# Designing a minibinder for a PTS EIIB domain

The surface this binder covers is a patch of strands and adjoining loops on a PTS EIIB type-1 domain-containing protein from Helcococcus. It includes hydrophobic, polar and positively charged residues. The binder is a helical miniprotein of 75 residues that faces the patch with its first and third helices.

Target sequence: MNTSDLTVSILEGLGGIENIQSMSNCKTRIRVEVNDIEKVNQADLKLIYGIIGVVPFGSQIQIILGQKTEEIAEVFFNKLKIKNGNK

Starting binder: SELLRIQKVAQDIFDRLLKKVKGKSSAEVAAEFAEAQKEIIKSFKEQGLDEEEAEMIAADLKELGEEMKEEIENQ

Co-folded model of the target and the binder:
């Protein structure tokens, strides 16, 4: 499964790109602030290949991806830039 | 594959940890995260999984524990 497919799967598990307010990352996990935590499907996120852990913090979801984090974060962030820049 | 085994072992530890810390004090949360760090290292070694990955996950647990501890103390 390539980085783009993983990122799309993560976005779907988070409730779609419209549910995402902002994102940041460290070397091993992404932090996603969502508009509606009830749209996040944590069980579906845990089924995605390469997700090591899913940690909710109120309206934030942290996803532990290990070594793939920076690759996925780059694709994720670019999709958010396109959404925000095209509106 | 090794990544699927890593994923399964780590998720089990995370799921148990999150249940243990629900509603706990900051001191209790810090203690549970410290135990989970040890559990990740031990479990990966026992199952022949990548120990460098275990160290990375343990570092994540340390950082997440500090974030959660600060959330509790700031409420």
């Amino acid at each position: 499964m390539n980085t783009s497919d993983l990122t799309v799967s993560i976005l779907e598990g988070l409730g779609g790109i419209e549910n995402i307010q902002s994102m940041s990352n460290c070397k091993t996990r992404i932090r996603v602030e969502v508009n509606d935590i009830e749209k996040v499907n944590q069980a579906d996120l845990k089924l995605i290949y390469g997700i090591i852990g899913v940690v909710p913090f109120g309206s934030q979801i942290q996803i532990i991806l290990g070594q793939k984090t920076e690759e996925i974060a780059e694709v994720f962030f670019n999709k958010l830039k396109i959404k925000n820049g095209n509106k | 594959s090794e990544l699927l085994r890593i994923q399964k072992v780590a998720q089990d530890i995370f799921d148990r940890l999150l249940k243990k810390v629900k509603g706990k004090s900051s001191a209790e949360v810090a203690a549970e995260f410290a135990e989970a760090q040890k559990e990740i290292i031990k479990s990966f070694k026992e199952q022949g999984l990548d120990e460098e990955e275990a160290e990375m996950i343990a570092a994540d647990l340390k950082e997440l524990g500090e974030e959660m501890k600060e959330e509790i103390e700031n409420q």

All structures and binding effects here are predicted by computer, and none is measured at the bench. Each mutant is made from and compared with the working design, the best so far, which begins as the starting binder.

## Mutant 1: E53D, E63M

Problem: On helix 3, binder Glu53 hydrogen-bonds to target Gln67, and binder Glu63 forms a salt bridge with target Arg29. What follows from shortening the first and making the second hydrophobic?

Solution: The mutant is a poorer predicted binder. Asp53 finds no steady partner and Met63 only grazes the arginine. Either lost polar contact could be responsible.

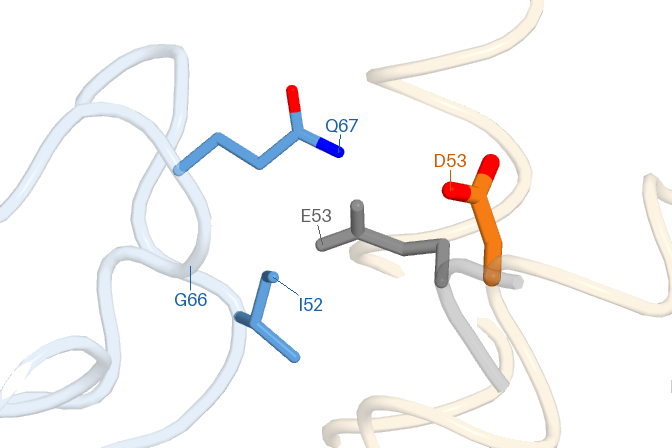
E53D near target Ile52, Gly66 and Gln67, with the old side chain gray, the new one orange and target residues blue. Only one of the repeated predictions is pictured each time, with dashes for its possible hydrogen bonds; the discussion ignores those that don't recur across predictions.

## Mutant 2: Q11N, I57V

Problem: Binder Gln11, on helix 1, hydrogen-bonds to the target backbone at Lys46 and Ile51. Binder Ile57, on helix 3, rests against target Ile52. What if each loses a carbon?

Solution: The result is a much poorer predicted binder. Val57 keeps its contact, but Asn11 makes neither hydrogen bond, suggesting that the shorter amide cannot reach.

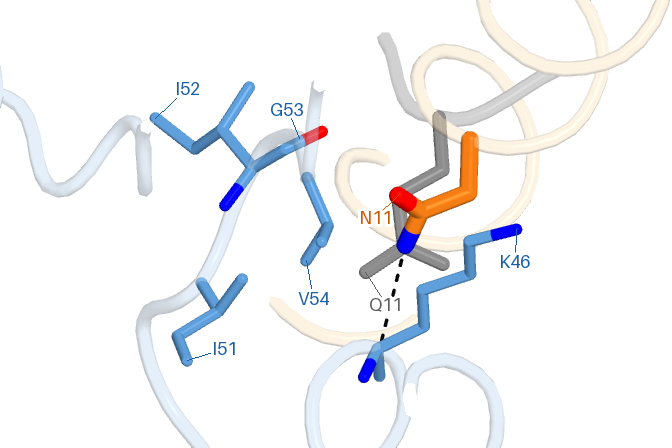
Q11N beside target Lys46 and Ile51 through Val54.

## Mutant 3: D15H, E67K

Problem: Binder Asp15, on helix 1, pairs with target Lys46. Binder Glu67, on helix 3, pairs with target Arg29 and also meets target Phe57 and Gln62. How does replacing both acids play out?

Solution: It gives a far poorer predicted binder. Both salt bridges vanish, and Lys67 merely leans on target Phe57 and Gln62. This basic surface probably prefers acids, though the two edits cannot be separated.

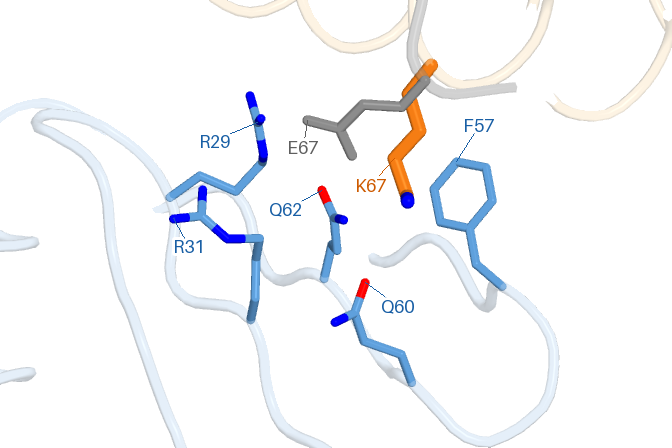
E67K among target Arg29, Arg31, Phe57 and Gln62.

## Mutant 4: L3K, Q11M

Problem: Early in helix 1, binder Leu3 covers target Tyr49 and Gly50, while binder Gln11 bonds to the target backbone. How do lysine and methionine compare?

Solution: Together they make a much poorer predicted binder. Lys3 retains only the tyrosine contact. Met11 lies against target Lys46 and Ile51 through Gly53, but lacks the amide that made the hydrogen bonds, a plausible part of the cost.

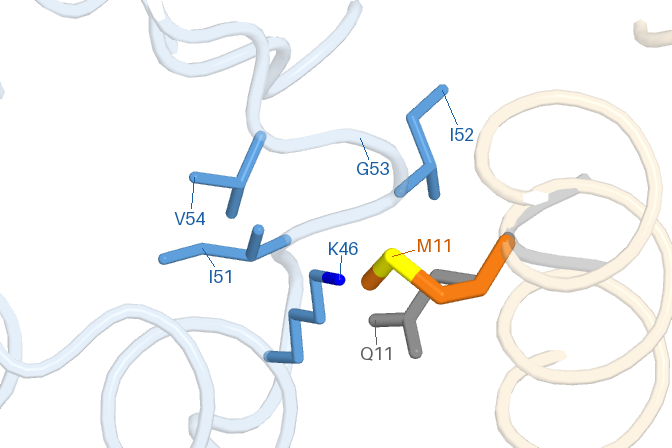
Q11M with target Lys46 and Ile51 through Val54.

## Mutant 5: D15W

Problem: Binder Asp15 forms a salt bridge with Lys46 on a target helix. What does a large aromatic side chain do there?

Solution: This is a far poorer predicted binder. Trp15 lies against the lysine without balancing its charge, and binder Leu18 and Leu64 lose target Val55. Both the missing charge and the added bulk may matter.

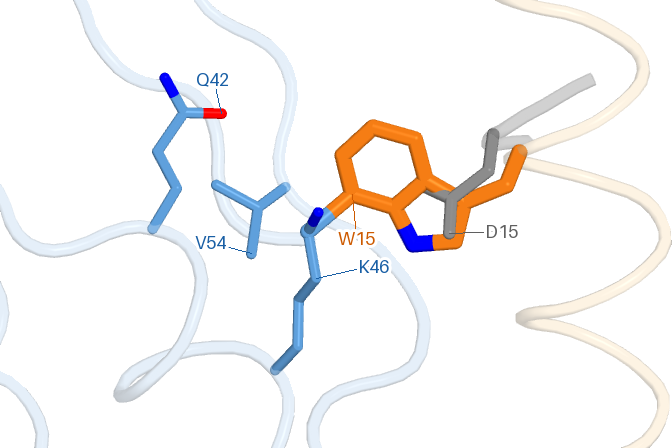
D15W near target Gln42, Lys46 and Val54.

## Mutant 6: Q7K, E63Q

Problem: Binder Gln7, on helix 1, hydrogen-bonds to the target backbone at Lys46, Ile48, Gly50 and Ile51. Binder Glu63 pairs with target Arg29. What if the first gains a charge and the second loses one?

Solution: A much poorer predicted binder results. Lys7 bonds to the backbone of target Lys46, Leu47 and Ile48, and Gln63 forms no salt bridge. An amide both donates and accepts hydrogen bonds, whereas lysine only donates, which may suit this loop less well.

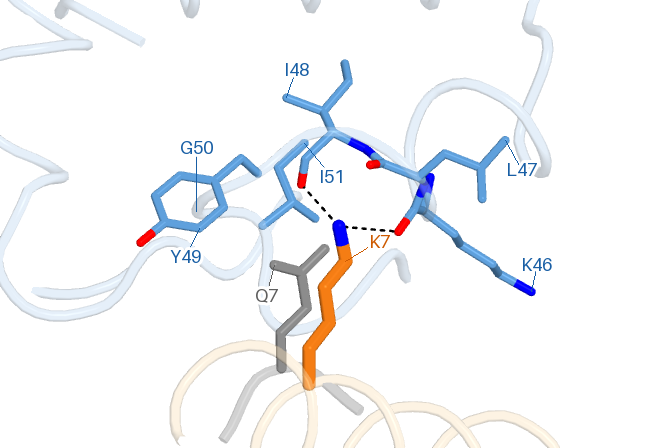
Q7K beside target Lys46 through Ile51.

## Mutant 7: S1F, L64S

Problem: The binder's terminal Ser1 brushes target Tyr49. Binder Leu64, on helix 3, sits among target Arg29, Val55, Phe57, Gln62 and Ile64. What comes of enlarging one and shrinking the other?

Solution: The pair yields a far poorer predicted binder. Phe1 has no lasting contact, and Ser64 offers only a hydrogen bond to target Gln62. Lost hydrophobic cover over the strands is the likely cause.

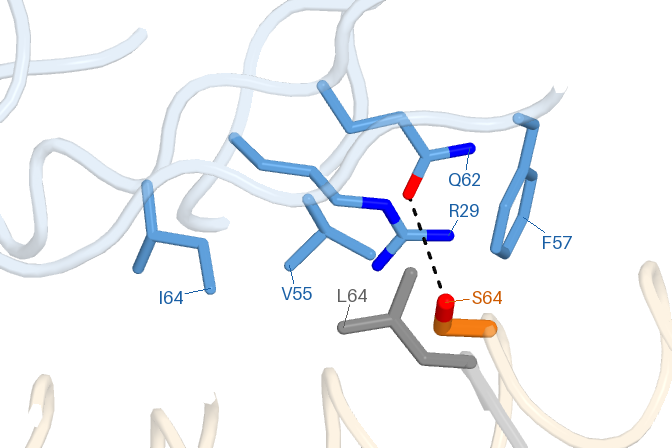
L64S among target Arg29, Val55, Phe57, Gln62 and Ile64.

## Mutant 8: L18F

Problem: Binder Leu18, on helix 1, touches target Val55. How does a larger hydrophobic residue fare?

Solution: The mutant is a much poorer predicted binder. Phe18 keeps the valine contact, but binder Leu64 and Glu67 lose target Phe57, and the glutamate's bond to target Gln62 breaks. The ring may disturb how helix 3 sits.

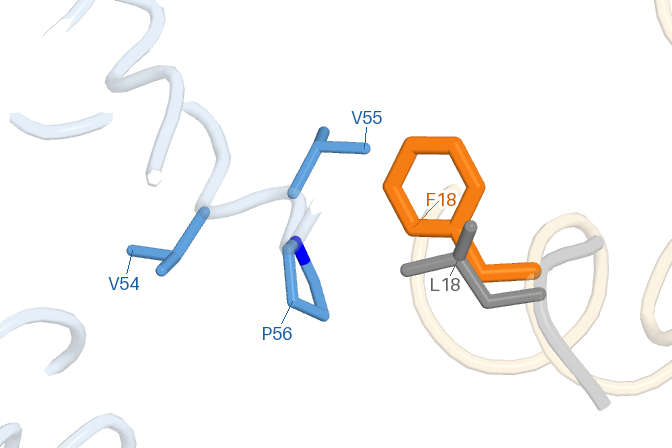
L18F next to target Val54, Val55 and Pro56.

## Mutant 9: D60E

Problem: Binder Asp60, on helix 3, hydrogen-bonds to target Thr28 and forms a salt bridge with target Arg29. What does the same charge do on a longer side chain?

Solution: It makes a far poorer predicted binder. Glu60 touches the threonine but makes neither polar interaction, and binder Glu63 also loses its salt bridge. The acid's exact placement appears to matter.

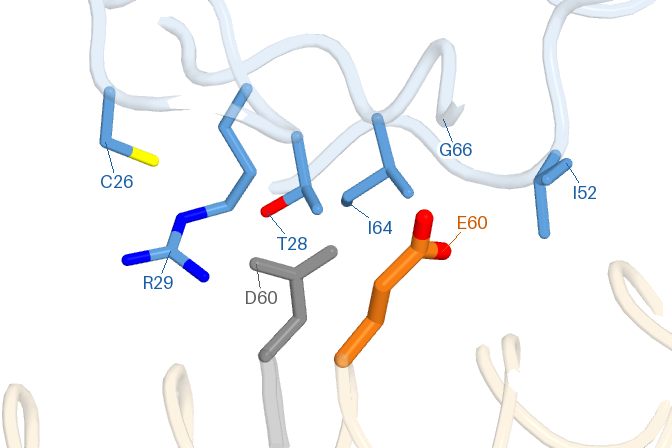
D60E near target Thr28, Arg29 and Ile64.

## Mutant 10: L3M, I57T

Problem: Binder Leu3 lies on target Tyr49 and Gly50, and binder Ile57 on target Ile52. What happens with a flexible methionine and a smaller, polar threonine?

Solution: This is a better predicted binder, and both edits enter the working design. Met3 keeps both loop contacts, while Thr57 only skims its partner. Binder Glu53 now meets target Ile52, and binder Met56 meets target Gly66. Helix 3 may settle more comfortably, but neither edit can be credited alone.

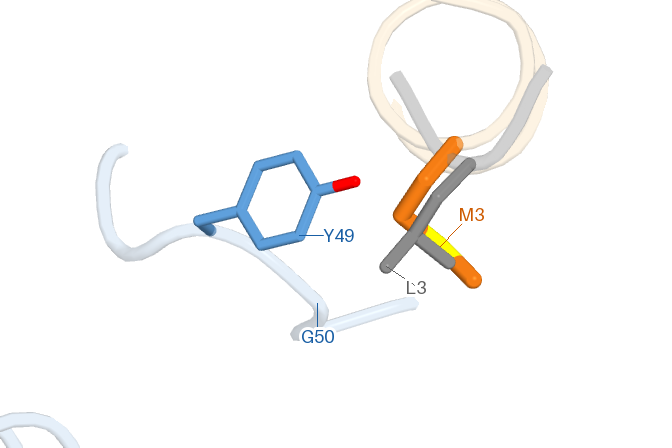
L3M beside target Tyr49 and Gly50.

## Mutant 11: Q7Y, Q11F

Problem: Binder Gln7 and Gln11 both hydrogen-bond to the target backbone between Lys46 and Ile51. What is the effect of two aromatic rings?

Solution: They give a much poorer predicted binder, with no reliable placement on the target. New contacts cannot be read, but losing both amides while adding bulk is a reasonable explanation.

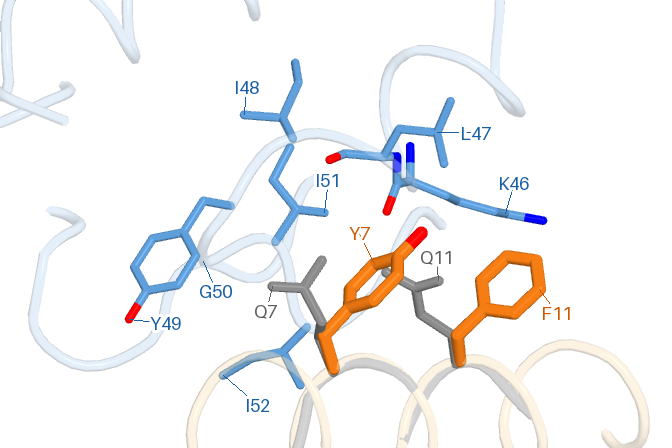
Q7Y and Q11F laid onto the earlier design's pose, with target Lys46 through Ile52.

## Mutant 12: T57V

Problem: Binder Thr57 is in faint contact with target Ile52. What if a methyl replaces its hydroxyl?

Solution: The mutant is a comparable predicted binder, and threonine stays. Val57 gains contact with the isoleucine as binder Glu53 loses it, perhaps an even trade. This tolerance points to Q11N as the costly edit in mutant 2, although the background differs.

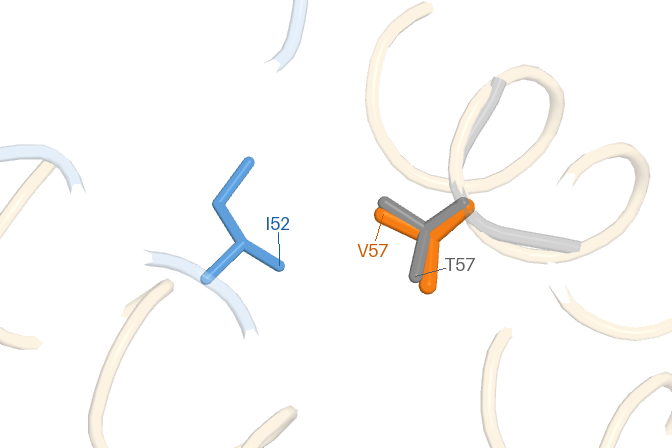
T57V next to target Ile52.

## Mutant 13: D60G

Problem: Binder Asp60 engages target Thr28 and Arg29. What follows from removing its side chain?

Solution: A poorer predicted binder emerges. The salt bridge and threonine bond disappear, but the Gly60 backbone hydrogen-bonds to the arginine. That partial substitute may explain why glycine costs less than glutamate does.

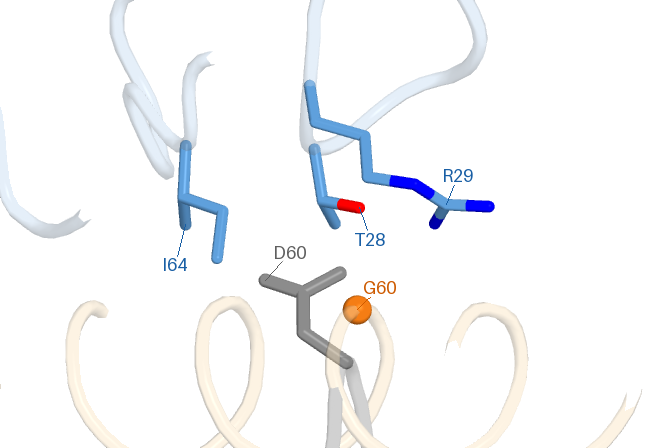
D60G with target Thr28, Arg29 and Ile64.

## Mutant 14: L64I

Problem: Binder Leu64 contacts target Arg29, Val55, Phe57, Gln62 and Ile64. What does moving its branch point do?

Solution: It produces a better predicted binder, so L64I joins the working design. The new isoleucine keeps target Arg29, Val55 and Ile64. Binder Asp60 now also touches target Ile64, and binder Glu71 reaches target Phe57. The new shape probably preserves the hydrophobic cover that serine lacks while letting its neighbours approach.

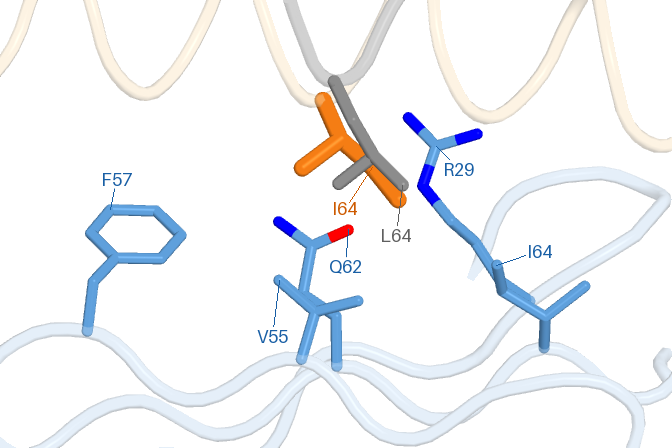
L64I among target Arg29, Val55, Phe57, Gln62 and Ile64.

## Mutant 15: A10S

Problem: Binder Ala10, on helix 1, rests on target Ile52. What does adding a hydroxyl change?

Solution: The result is about as good a predicted binder, and the working design is unchanged. Ser10 keeps the contact and hydrogen-bonds to that isoleucine's backbone. The bond may only repay the cost of taking the hydroxyl out of water.

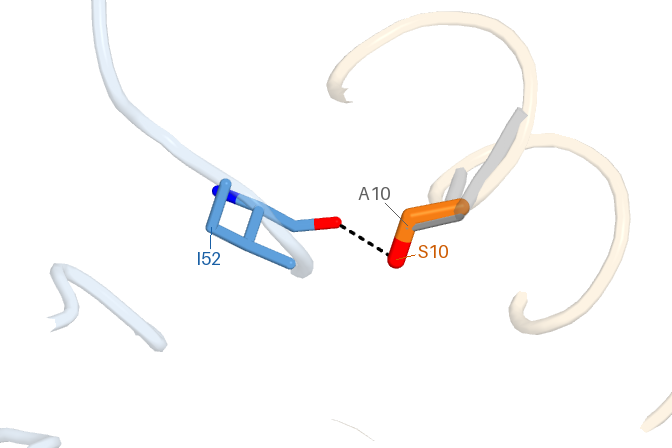
A10S beside target Ile52.

## Mutant 16: Q11W, F14D

Problem: Binder Gln11 bonds to the target backbone, and binder Phe14, a turn along, covers target Ile52, Gly53 and Ile64. How do a bulky ring and an acid fare in their places?

Solution: They make a far poorer predicted binder, whose position on the target is uncertain. Tryptophan may crowd the amide's site, and aspartate would bring charge to a hydrophobic patch.

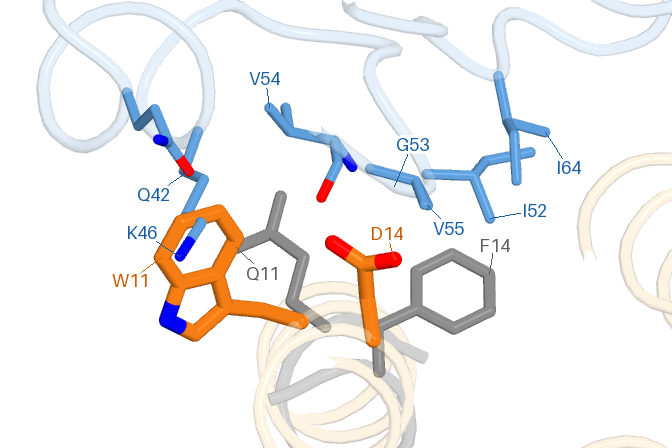
Q11W and F14D laid onto the earlier design's pose, with target Lys46, Ile52 through Val55, and Ile64.

## Mutant 17: A10S, F14I

Problem: Binder Ala10 touches target Ile52, and binder Phe14 spans target Ile52, Gly53 and Ile64. What if the serine edit comes with a smaller hydrophobic neighbour?

Solution: The combination is a better predicted binder and becomes the working design. Ser10 again bonds to the target backbone, and Ile14 sits on target Gly53 and Val55. Binder Gln11 shifts its backbone bonding to target Val54, while binder Leu18 moves to target Pro56. Since A10S alone changes little, F14I probably drives the gain, possibly with serine's help.

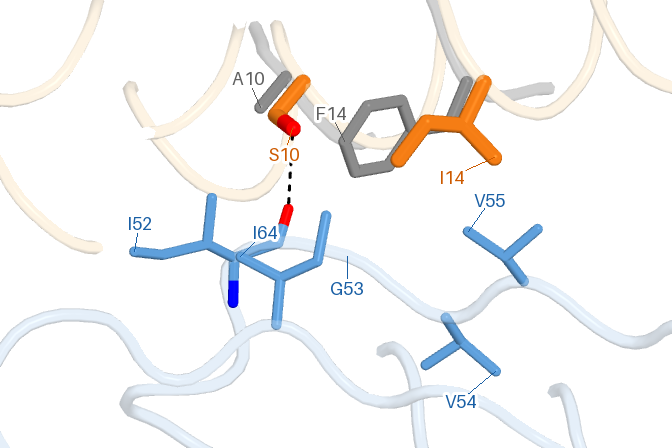
F14I and A10S with target Ile52 through Val55, and Ile64.

## Mutant 18: E53L

Problem: Binder Glu53 leans on target Ile52. How does a hydrophobic replacement compare?

Solution: It is a similar predicted binder, so glutamate remains. Leu53 makes the same contact and nothing else shifts, suggesting that charge matters little here in this design.

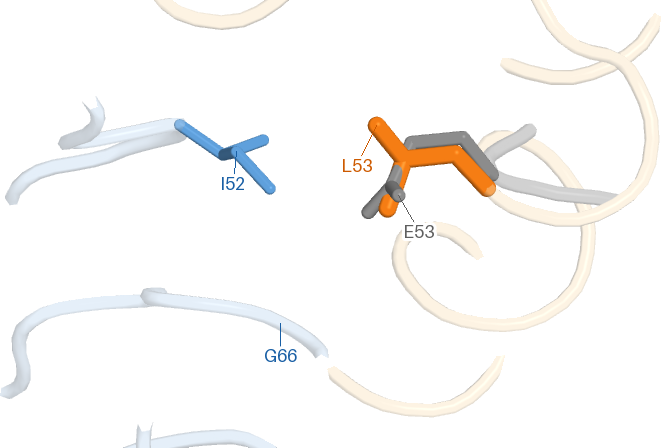
E53L near target Ile52 and Gly66.

## Mutant 19: L18Y, D60P

Problem: Binder Leu18 touches target Pro56, while binder Asp60 engages target Thr28, Arg29 and Ile64. What do tyrosine and proline bring?

Solution: The mutant is a much poorer predicted binder. Tyr18 meets target Val55 and Phe57 and hydrogen-bonds to target Gln62. Pro60 touches target Thr28, Ile52 and Gly66, but loses aspartate's polar interactions and may distort helix 3. Earlier single edits at both positions suggest that either could contribute.

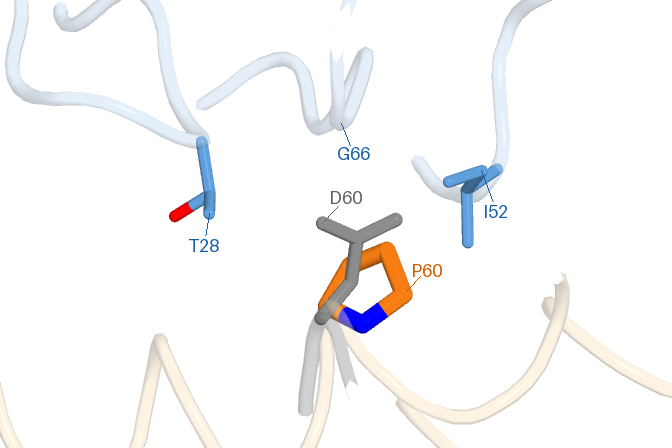
D60P with target Thr28, Ile52 and Gly66, the old binder laid onto the new pose.

## The resulting design

The best design is mutant 17, which carries L3M, A10S, F14I, I57T and L64I. It is a far better predicted binder than the start, with a confidently modelled interface.

Final binder: SEMLRIQKVSQDIIDRLLKKVKGKSSAEVAAEFAEAQKEIIKSFKEQGLDEEEAEMTAADLKEIGEEMKEEIENQ

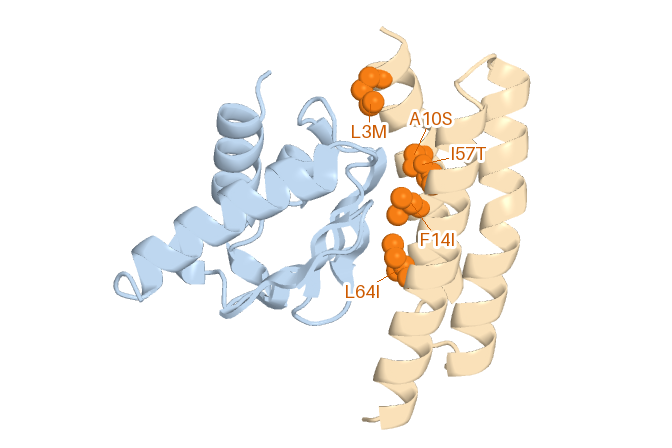
The whole final complex, with the target pale blue, the binder pale orange and side chains that differ from the start as orange spheres.

## What this target wants from a binder

On helix 1, the predictions favor glutamines at binder positions 7 and 11 to hydrogen-bond with the target backbone, and aspartate at 15 to pair with target Lys46. On helix 3, they favor aspartate at 60 for target Thr28 and Arg29. Glutamates at binder positions 63 and 67 also pair with that arginine, though the evidence for them comes from double edits.

Over the target's strands, the predictions favor medium-sized hydrophobic side chains: isoleucine at binder positions 14 and 64, and leucine at 18. Methionine at binder position 3 suits the loop at target Tyr49. Around target Ile52 the binder has more freedom, accepting alanine or serine at 10, glutamate or leucine at 53, and threonine or valine at 57.

The predictions argue against replacing the two glutamines, removing acids that face the target's basic residues, lengthening binder Asp60, putting aromatic bulk at binder positions 15 or 18, or making binder position 64 small and polar.